Side-chain replacements in a minibinder against an NAD(P)-dependent oxidoreductase

The surface this binder covered on its target, an NAD(P)-dependent oxidoreductase, consisted of a β-strand with helices and loops on either side. The 77-residue minibinder paired its third strand with that strand and rested its second helix against one of the target's helices. All structures and outcomes here came from computation, and none was measured in the lab.

Target sequence: MNGEDHYFQLWQTNAIGTKNILRLQEKYNFKMCFTSSSEIYGDWKGLMSEDVPDQNPINQLNDYAISKWVNEMQIINSTARFNTETVRVRLFNTYGPGEYYSPYRSVICQFVYRALHNMPYTVYLDHHRTSSYVDDTVRTLANICKPQYFRPGEVYNIAGNEYHDIKTISDMILSYLGKDDKEITYQTFEKHNTGDKKGDLTKAQNHLDHQPTVKLTDGIPLTIEWQKTIYGI

Starting binder: GVKVEKDGNARTVTVYDKDGNIDLAIVFDTDSDDDDLDEYQEKLNDIFANPPDKTEEEEDEMQDKLDDVFAKLLRFN

A model of the two together, with the target as the first chain:
């Protein structure tokens, strides 16, 4: 219930906020890089390649996902009508230093925070994520901003090259901290959220020189130590 | 120069050319209203003010600053 209320509020502001930016772009004719989300892939079960939503029916699973899909349609329509120059970026799970805790953050951010504060959390045993360390994501985003990489009308996944179940991620965090799993609840299904997100990074590798290098075995300790510093632990 | 602005949940980084025209906009979404936009703007202007001829050490420092700002601006799924 609370997740639906949060997603509804985000959807309401995202659609209006994007329209406002597009009105400015249509008037002043500047280039734009727009962050969309892997959530637009909804109930797709296979590899999430950029052309999947163009060729297949997709059911978005929550209001946030629907709002980002609306944002993409707003942009596509703006380009068709006003010849605006925009690149869309579908961000997969990005984690690392700089991600302040909230209940709606990445699995890694939430699990690190809860483990550090001795708070319980739930691990869904059949869920998987493609995780991208923030530095790898930011490097690719900076490349899109450069004229030689900017290809108006294109859409890119920015994804890591590691695909792990959520239990493996939780085990890495607990192992680094030297903690047992007494406060962890294991379940087999989460309603209203995508269980698996396997992103195809090939297009970003070819067009944007996307080269994810930070493995979870290094990125998780970096995230933990950053959170210890920021939250005074 | 670079300007960071809030419009709803969007955080827009606007890059201006030397003549004051908008060159590029980068749009993030976030769920935080307590961001210090002036701080982000100062950090991004500093990062982009010295792009050429950086040493490897200066490039690493710039990347760390950029990572901090962009991580705060990114919505992680």
């Amino acid at each position: 219930m609370n997740g639906e209320d949060h997603y509804f509020q985000l959807w309401q502001t995202n659609a209006i906020g994007t329209k406002n930016i597009l009105r400015l772009q249509e008037k002043y004719n500047f280039k734009m890089c727009f962050t969309s989300s892997s959530e637009i892939y909804g109930d797709w079960k296979g590899l999430m390649s950029e052309d999947v939503p163009d060729q297949n029916p997709i059911n978005q699973l929550n209001d946030y996902a629907i709002s980002k899909w609306v944002n993409e349609m707003q942009i596509i329509n703006s380009t068709a009508r006003f010849n605006t120059e925009t690149v869309r970026v579908r961000l997969f799970n990005t984690y690392g230093p700089g991600e302040y805790y909230s209940p709606y953050r990445s699995v890694i951010c939430q699990f690190v925070y809860r483990a550090l504060h001795n708070m319980p959390y739930t691990v869904y045993l059949d869920h998987h994520r493609t995780s991208s360390y923030v530095d790898d994501t930011v490097r690719t985003l900076a490349n899109i901003c450069k004229p030689q990489y900017f290809r108006p009308g294109e859409v890119y996944n920015i994804a890591g090259n590691e695909y792990h179940d959520i239990k493996t991620i939780s085990d890495m965090i607990l192992s680094y901290l030297g903690k047992d799993d007494k406060e962890i609840t294991y379940q087999t299904f989460e309603k209203h959220n995508t269980g698996d997100k396997k992103g195809d990074l090939t297009k970003a590798q070819n067009h944007l020189d996307h080269q994810p290098t930070v493995k979870l075995t290094d990125g998780i300790p970096l995230t933990i130590e950053w959170q210890k510093t920021i939250y005074g632990i | 120069g670079v300007k960071v602005e809030k419009d709803g949940n969007a955080r827009t980084v606007t890059v201006y050319d030397k003549d004051g025209n908008i060159d590029l906009a980068i749009v993030f979404d976030t769920d935080s209203d307590d961001d210090d936009l002036d701080e982000y703007q100062e950090k991004l202007n500093d990062i982009f003010a010295n792009p050429p001829d950086k040493t490897e050490e200066e490039e690493d420092e710039m990347q760390d600053k950029l990572d901090d700002v962009f991580a705060k601006l990114l919505r992680f799924n």

Every replacement was made in the binder. Each mutant was built on and compared with the reference, meaning the best design up to that point.

Mutant 1. N9H with R75F gave a predicted loss. Both sat in loops, N9 against target L10 and T13, and R75 just brushing target H6, L10 and Y64. The mutant could not be placed reliably, so the contacts offered no way to assign blame.

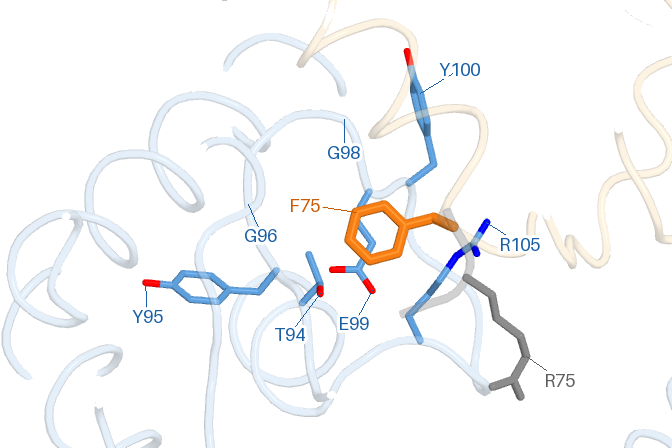
R75F overlaid on the earlier pose near target Y95, E99 and R105, with the old side chain gray, the new one orange and target residues blue. Each close-up shows one of several predicted models, with close polar atoms joined by dashes; the text goes by what most predictions agree on, which may be fewer bonds.

Mutant 2. A10M with A25I outperformed the start in silico and became the reference. On strand 2, methionine reached target T13 and G17, where alanine had made no lasting contact. On strand 3, isoleucine added target I21 while keeping F30 and the backbone hydrogen bonds to K31 and C33. Larger hydrophobic side chains probably filled spare room, though their contributions were not separated.

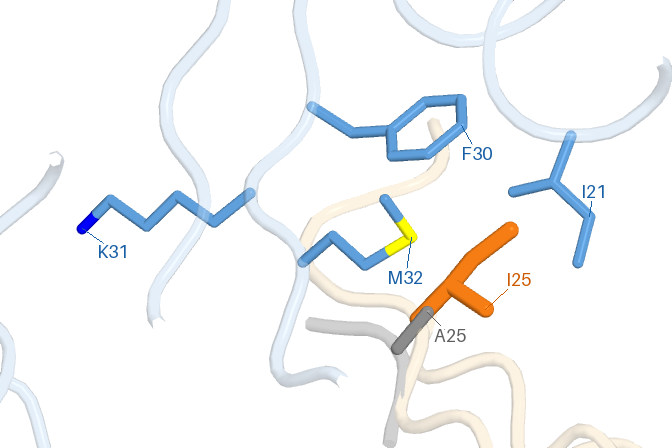
A25I beside target I21, F30, K31 and M32.

Mutant 3. V27G with F76I brought a large predicted loss and no dependable pose. V27 had packed against target M32 and F34 within the strand pairing, while F76, in the binder's tail, lay against target T94, Y95, G98, E99 and V134. Glycine forms strands poorly and isoleucine lacks a flat ring, so either could have been responsible.

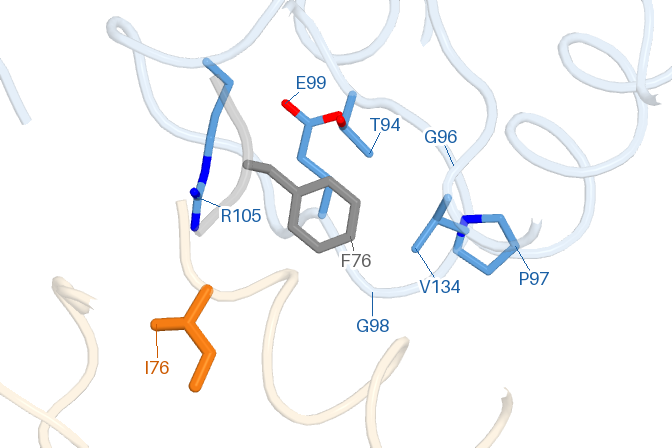
F76I overlaid on the earlier pose near target T94, G98, E99 and V134.

Mutant 4. L24F with F70I underperformed in silico. On strand 3, F24 kept target K31 and C145 but lost M32. On helix 2, I70 kept target V138, L141 and A142 but lost C145. Both sites stayed hydrophobic, which suggested a problem of shape at one or both.

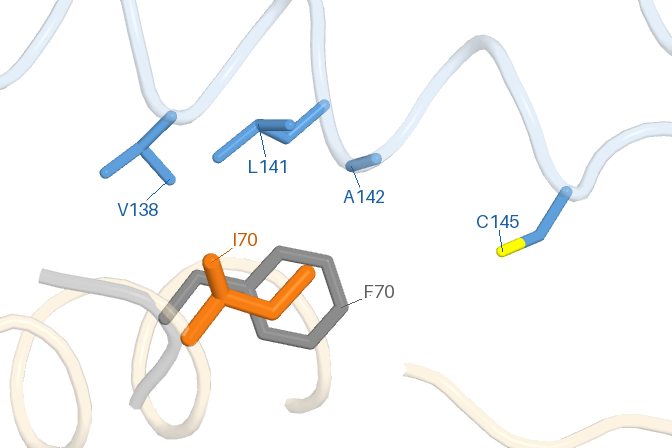
F70I facing target V138, L141, A142 and C145.

Mutant 5. Q63V with N77S left the prediction about level, so the reference stayed. Position 63 on helix 2 traded a hydrogen bond to target K146 for packing on D135 and R139, and the terminal residue lost its backbone hydrogen bond to target N93. A new salt bridge from binder E59 to target K146 may have helped compensate.

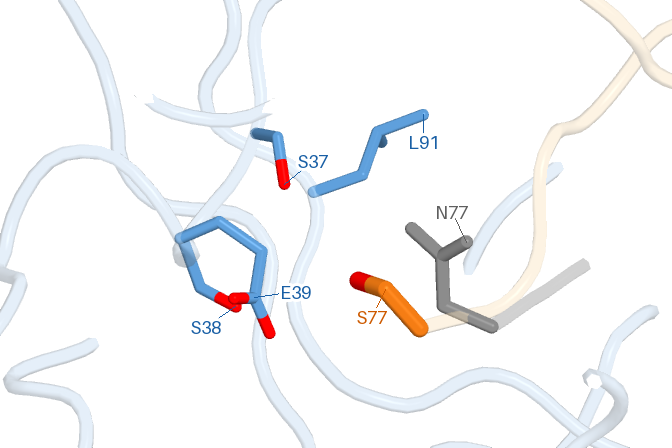
N77S with target S37, S38, E39 and L91.

Mutant 6. N9D alone made no appreciable predicted difference and was not kept. Aspartate still touched target L10 but lost T13 and the hydrogen bond to N14. That bond apparently contributed little, as is common where water can substitute.

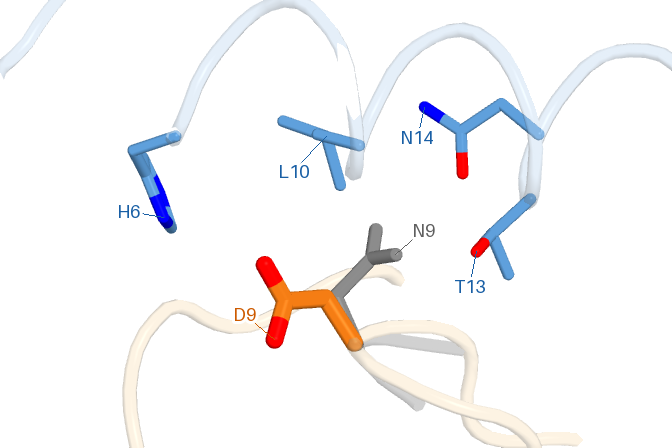
N9D near target H6, L10, T13 and N14.

Mutant 7. I26M roughly tied with the reference in silico and was set aside. This strand 3 position touched target C33 and C145 with either side chain, suggesting that flexible methionine could cover the same nonpolar patch as branched isoleucine.

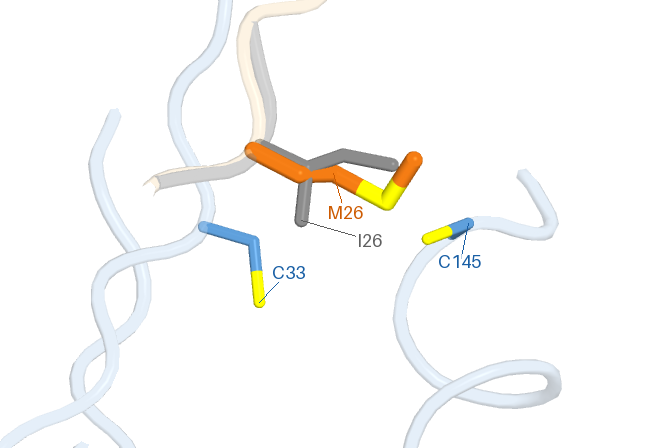
I26M against target C33 and C145.

Mutant 8. M10I with I25V produced neither a predicted gain nor a loss, leaving the reference in place. I10 retained target T13 and G17. The shorter V25 kept target F30 but lost I21, which binder T12 and V27 now touched, perhaps making up the difference.

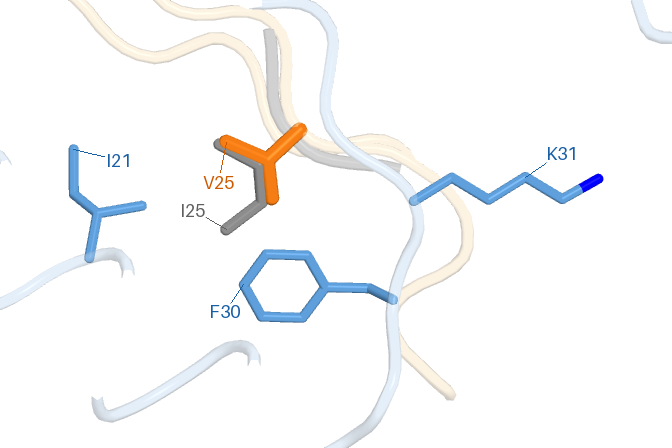
I25V beside target I21, F30 and K31.

Mutant 9. D31Y with F70L came out about even in silico and was not adopted. Binder loop position 31 exchanged a salt bridge with target R105 for packing on M1 and L10. L70 held target V138 and A142 but lost L141 and C145. Either leucine was adequate there or the tyrosine offset its cost.

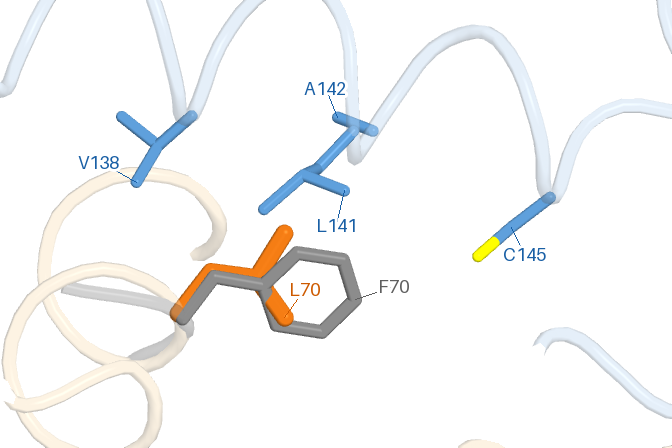
F70L facing target V138, L141, A142 and C145.

Mutant 10. D67M with L74E, both on helix 2, led to a predicted loss. Position 67 shifted from target V138 and R139 to D135 and V138. Position 74 gave up packing on target T94 and T137 for a salt bridge to R105, and binder F76 lost target T94 and Y95. Putting a charge at a packing position was a plausible cause, although L74E was not tested alone.

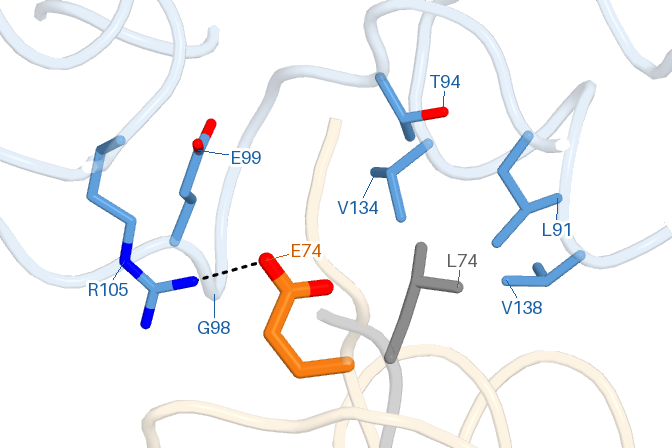
L74E among target L91, T94, R105 and V138.

Mutant 11. R75G alone delivered a large predicted gain and became the reference. Arginine had packed against and hydrogen-bonded to target Y64, whereas glycine only grazed G98, E99 and R105. Elsewhere, binder L74 moved from target T94 to L141, and target R139 gained packing from binder Q63 and a salt bridge from binder D64. Removing bulk or freeing the tail's backbone may have let helix 2 settle better.

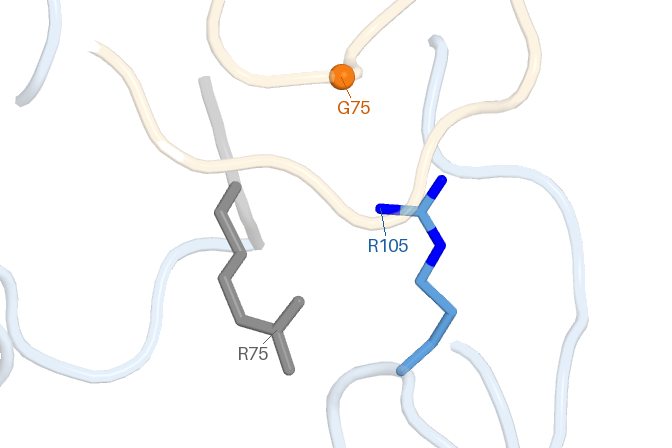
R75G near target R105, with the old binder overlaid on the new pose.

Mutant 12. D29K with L74F underperformed badly in silico, and the binder adopted a different pose. D29 on strand 3 had made a hydrogen bond to target Y64 and a salt bridge to K68, while lysine found no stable partner. Position 74 left target L141 for Y28 and F30. Charge repulsion, crowding by the ring or both could have displaced the binder.

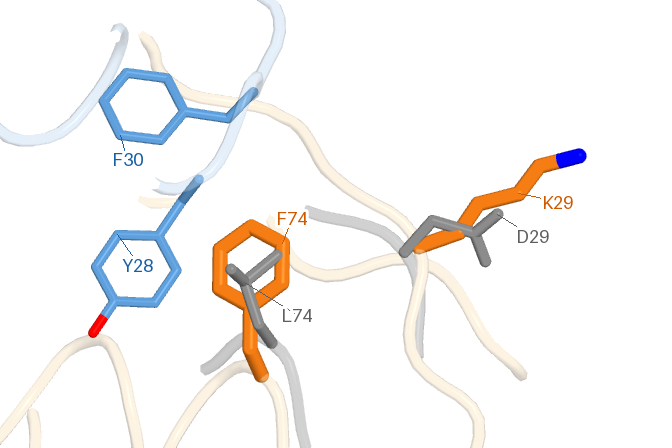
L74F and D29K with target Y28 and F30, the old binder overlaid on the new pose.

Mutant 13. E59F on its own resulted in a predicted loss. This helix 2 glutamate had lacked a consistent partner, whereas phenylalanine touched target Q12 and I16 and made a backbone hydrogen bond to N20. Binder N9 lost target T13. These contacts did not clearly explain the result.

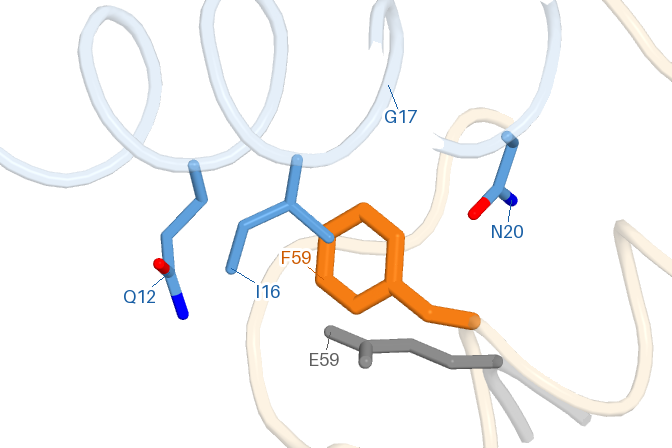
E59F near target Q12, I16 and N20, with the old binder overlaid on the new pose.

Mutant 14. F76Y was essentially neutral in silico and was not carried forward. Tyrosine preserved the ring's packing except at target G96 and added a hydrogen bond to the backbone of target T94. The shared six-membered ring seemed to matter more than the hydroxyl.

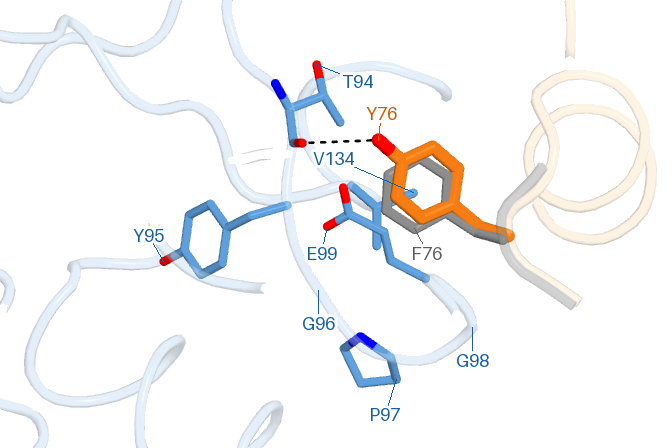
F76Y against target T94, Y95, G98, E99 and V134.

Mutant 15. L24Q with F76W caused a large predicted loss and changed the pose. Position 24 left target K31, M32 and C145 for F34, and position 76 abandoned its loop site for target Y28. Glutamine may have been too polar for the strand's packing, or tryptophan too big for the loop.

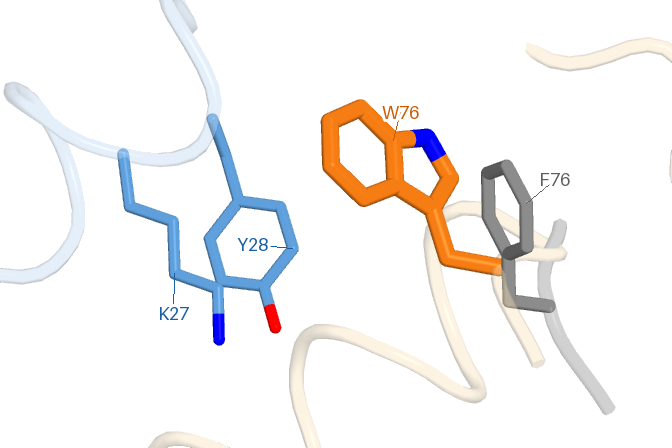
F76W near target K27 and Y28, with the old binder overlaid on the new pose.

Mutant 16. P51Y with D67M outperformed the reference in silico and replaced it. In a binder loop where proline had made no regular contact, Y51 hydrogen-bonded to the backbone of target C145, on which binder F48 now also packed. M67 gave up a salt bridge to target R139 but lay across D135, V138 and R139. Neither replacement could take sole credit, but the result pointed further toward L74E as the liability in mutant 10.

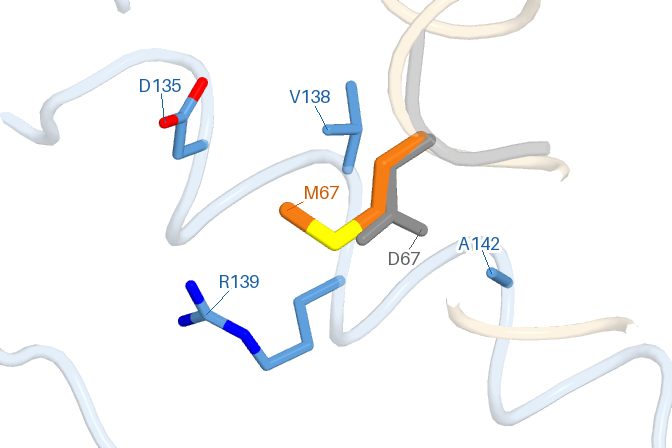
D67M beside target D135, V138, R139 and A142.

Mutant 17. E59R with F76R underperformed by a wide margin in silico. E59 had by now packed on target K146 and hydrogen-bonded to Q148, and arginine did neither. R76 merely skimmed target E99 and R105, while binder F48, Y51 and M62 all lost target C145. Losing the aromatic anchor probably hurt, though its share could not be isolated.

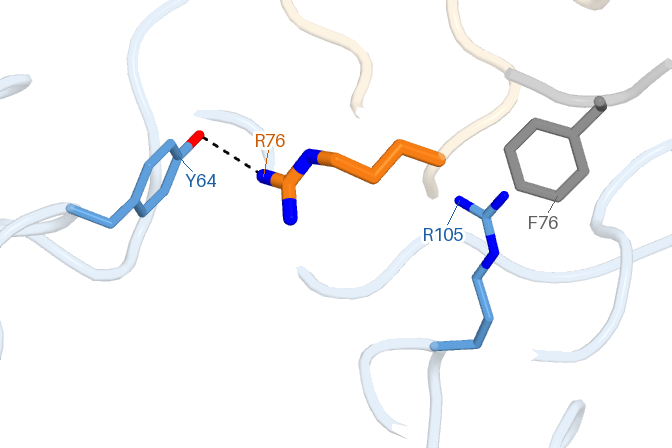
F76R near target Y64 and R105, with the old binder overlaid on the new pose.

Mutant 18. N9D with Q63A finished about level in silico, and the reference stood. D9 lost target L10 and N14, only brushing H6. A63 kept target A142 but shed hydrogen bonds to N143, K146 and the backbone of R139. These polar contacts appeared to add little net benefit.

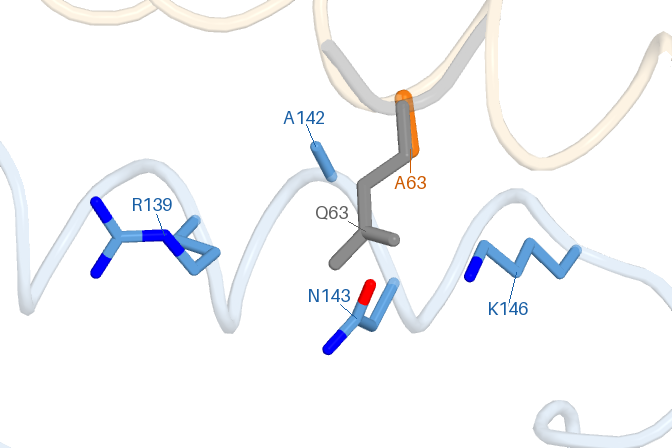
Q63A facing target R139, A142, N143 and K146.

The best design overall was mutant 16, which carried A10M, A25I, P51Y, D67M and R75G and showed a large predicted gain over the start.

Final binder: GVKVEKDGNMRTVTVYDKDGNIDLIIVFDTDSDDDDLDEYQEKLNDIFANYPDKTEEEEDEMQDKLMDVFAKLLGFN

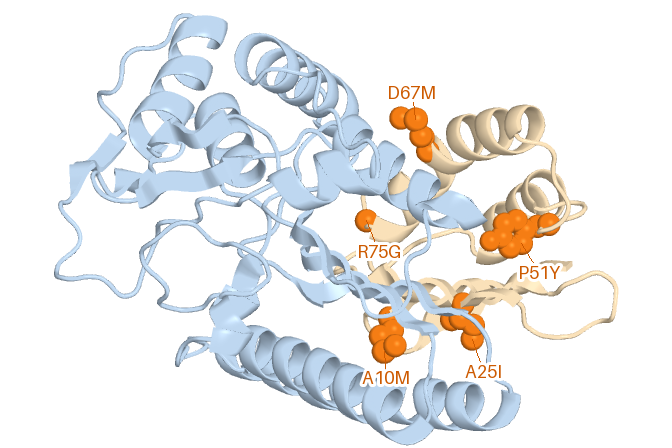
The whole final complex, with the target pale blue, the binder pale orange and side chains that differ from the start as orange spheres.

For this target, the predictions favored a binder strand paired with target K31, C33 and T35, carrying hydrophobic side chains at binder positions 24 to 27 and an aspartate at 29 facing target Y64 and K68. Nonpolar residues larger than alanine at binder positions 10 and 25 did well together. Along target D135 to C145, they favored binder M67, F70 and L74, with Y51 reaching the target backbone. In the binder's tail, they favored glycine at 75 and phenylalanine or tyrosine at 76, against the target loop from T94 to E99. Hydrogen bonds from binder positions 9 and 63 looked dispensable.

The predictions disfavored phenylalanine at binder position 59. They also argued against glycine at 27, glutamine at 24, lysine at 29, a charge or ring at 74, bulk at 75, isoleucine, tryptophan or arginine at 76, and L24F combined with F70I, although most of these warnings rested on paired replacements.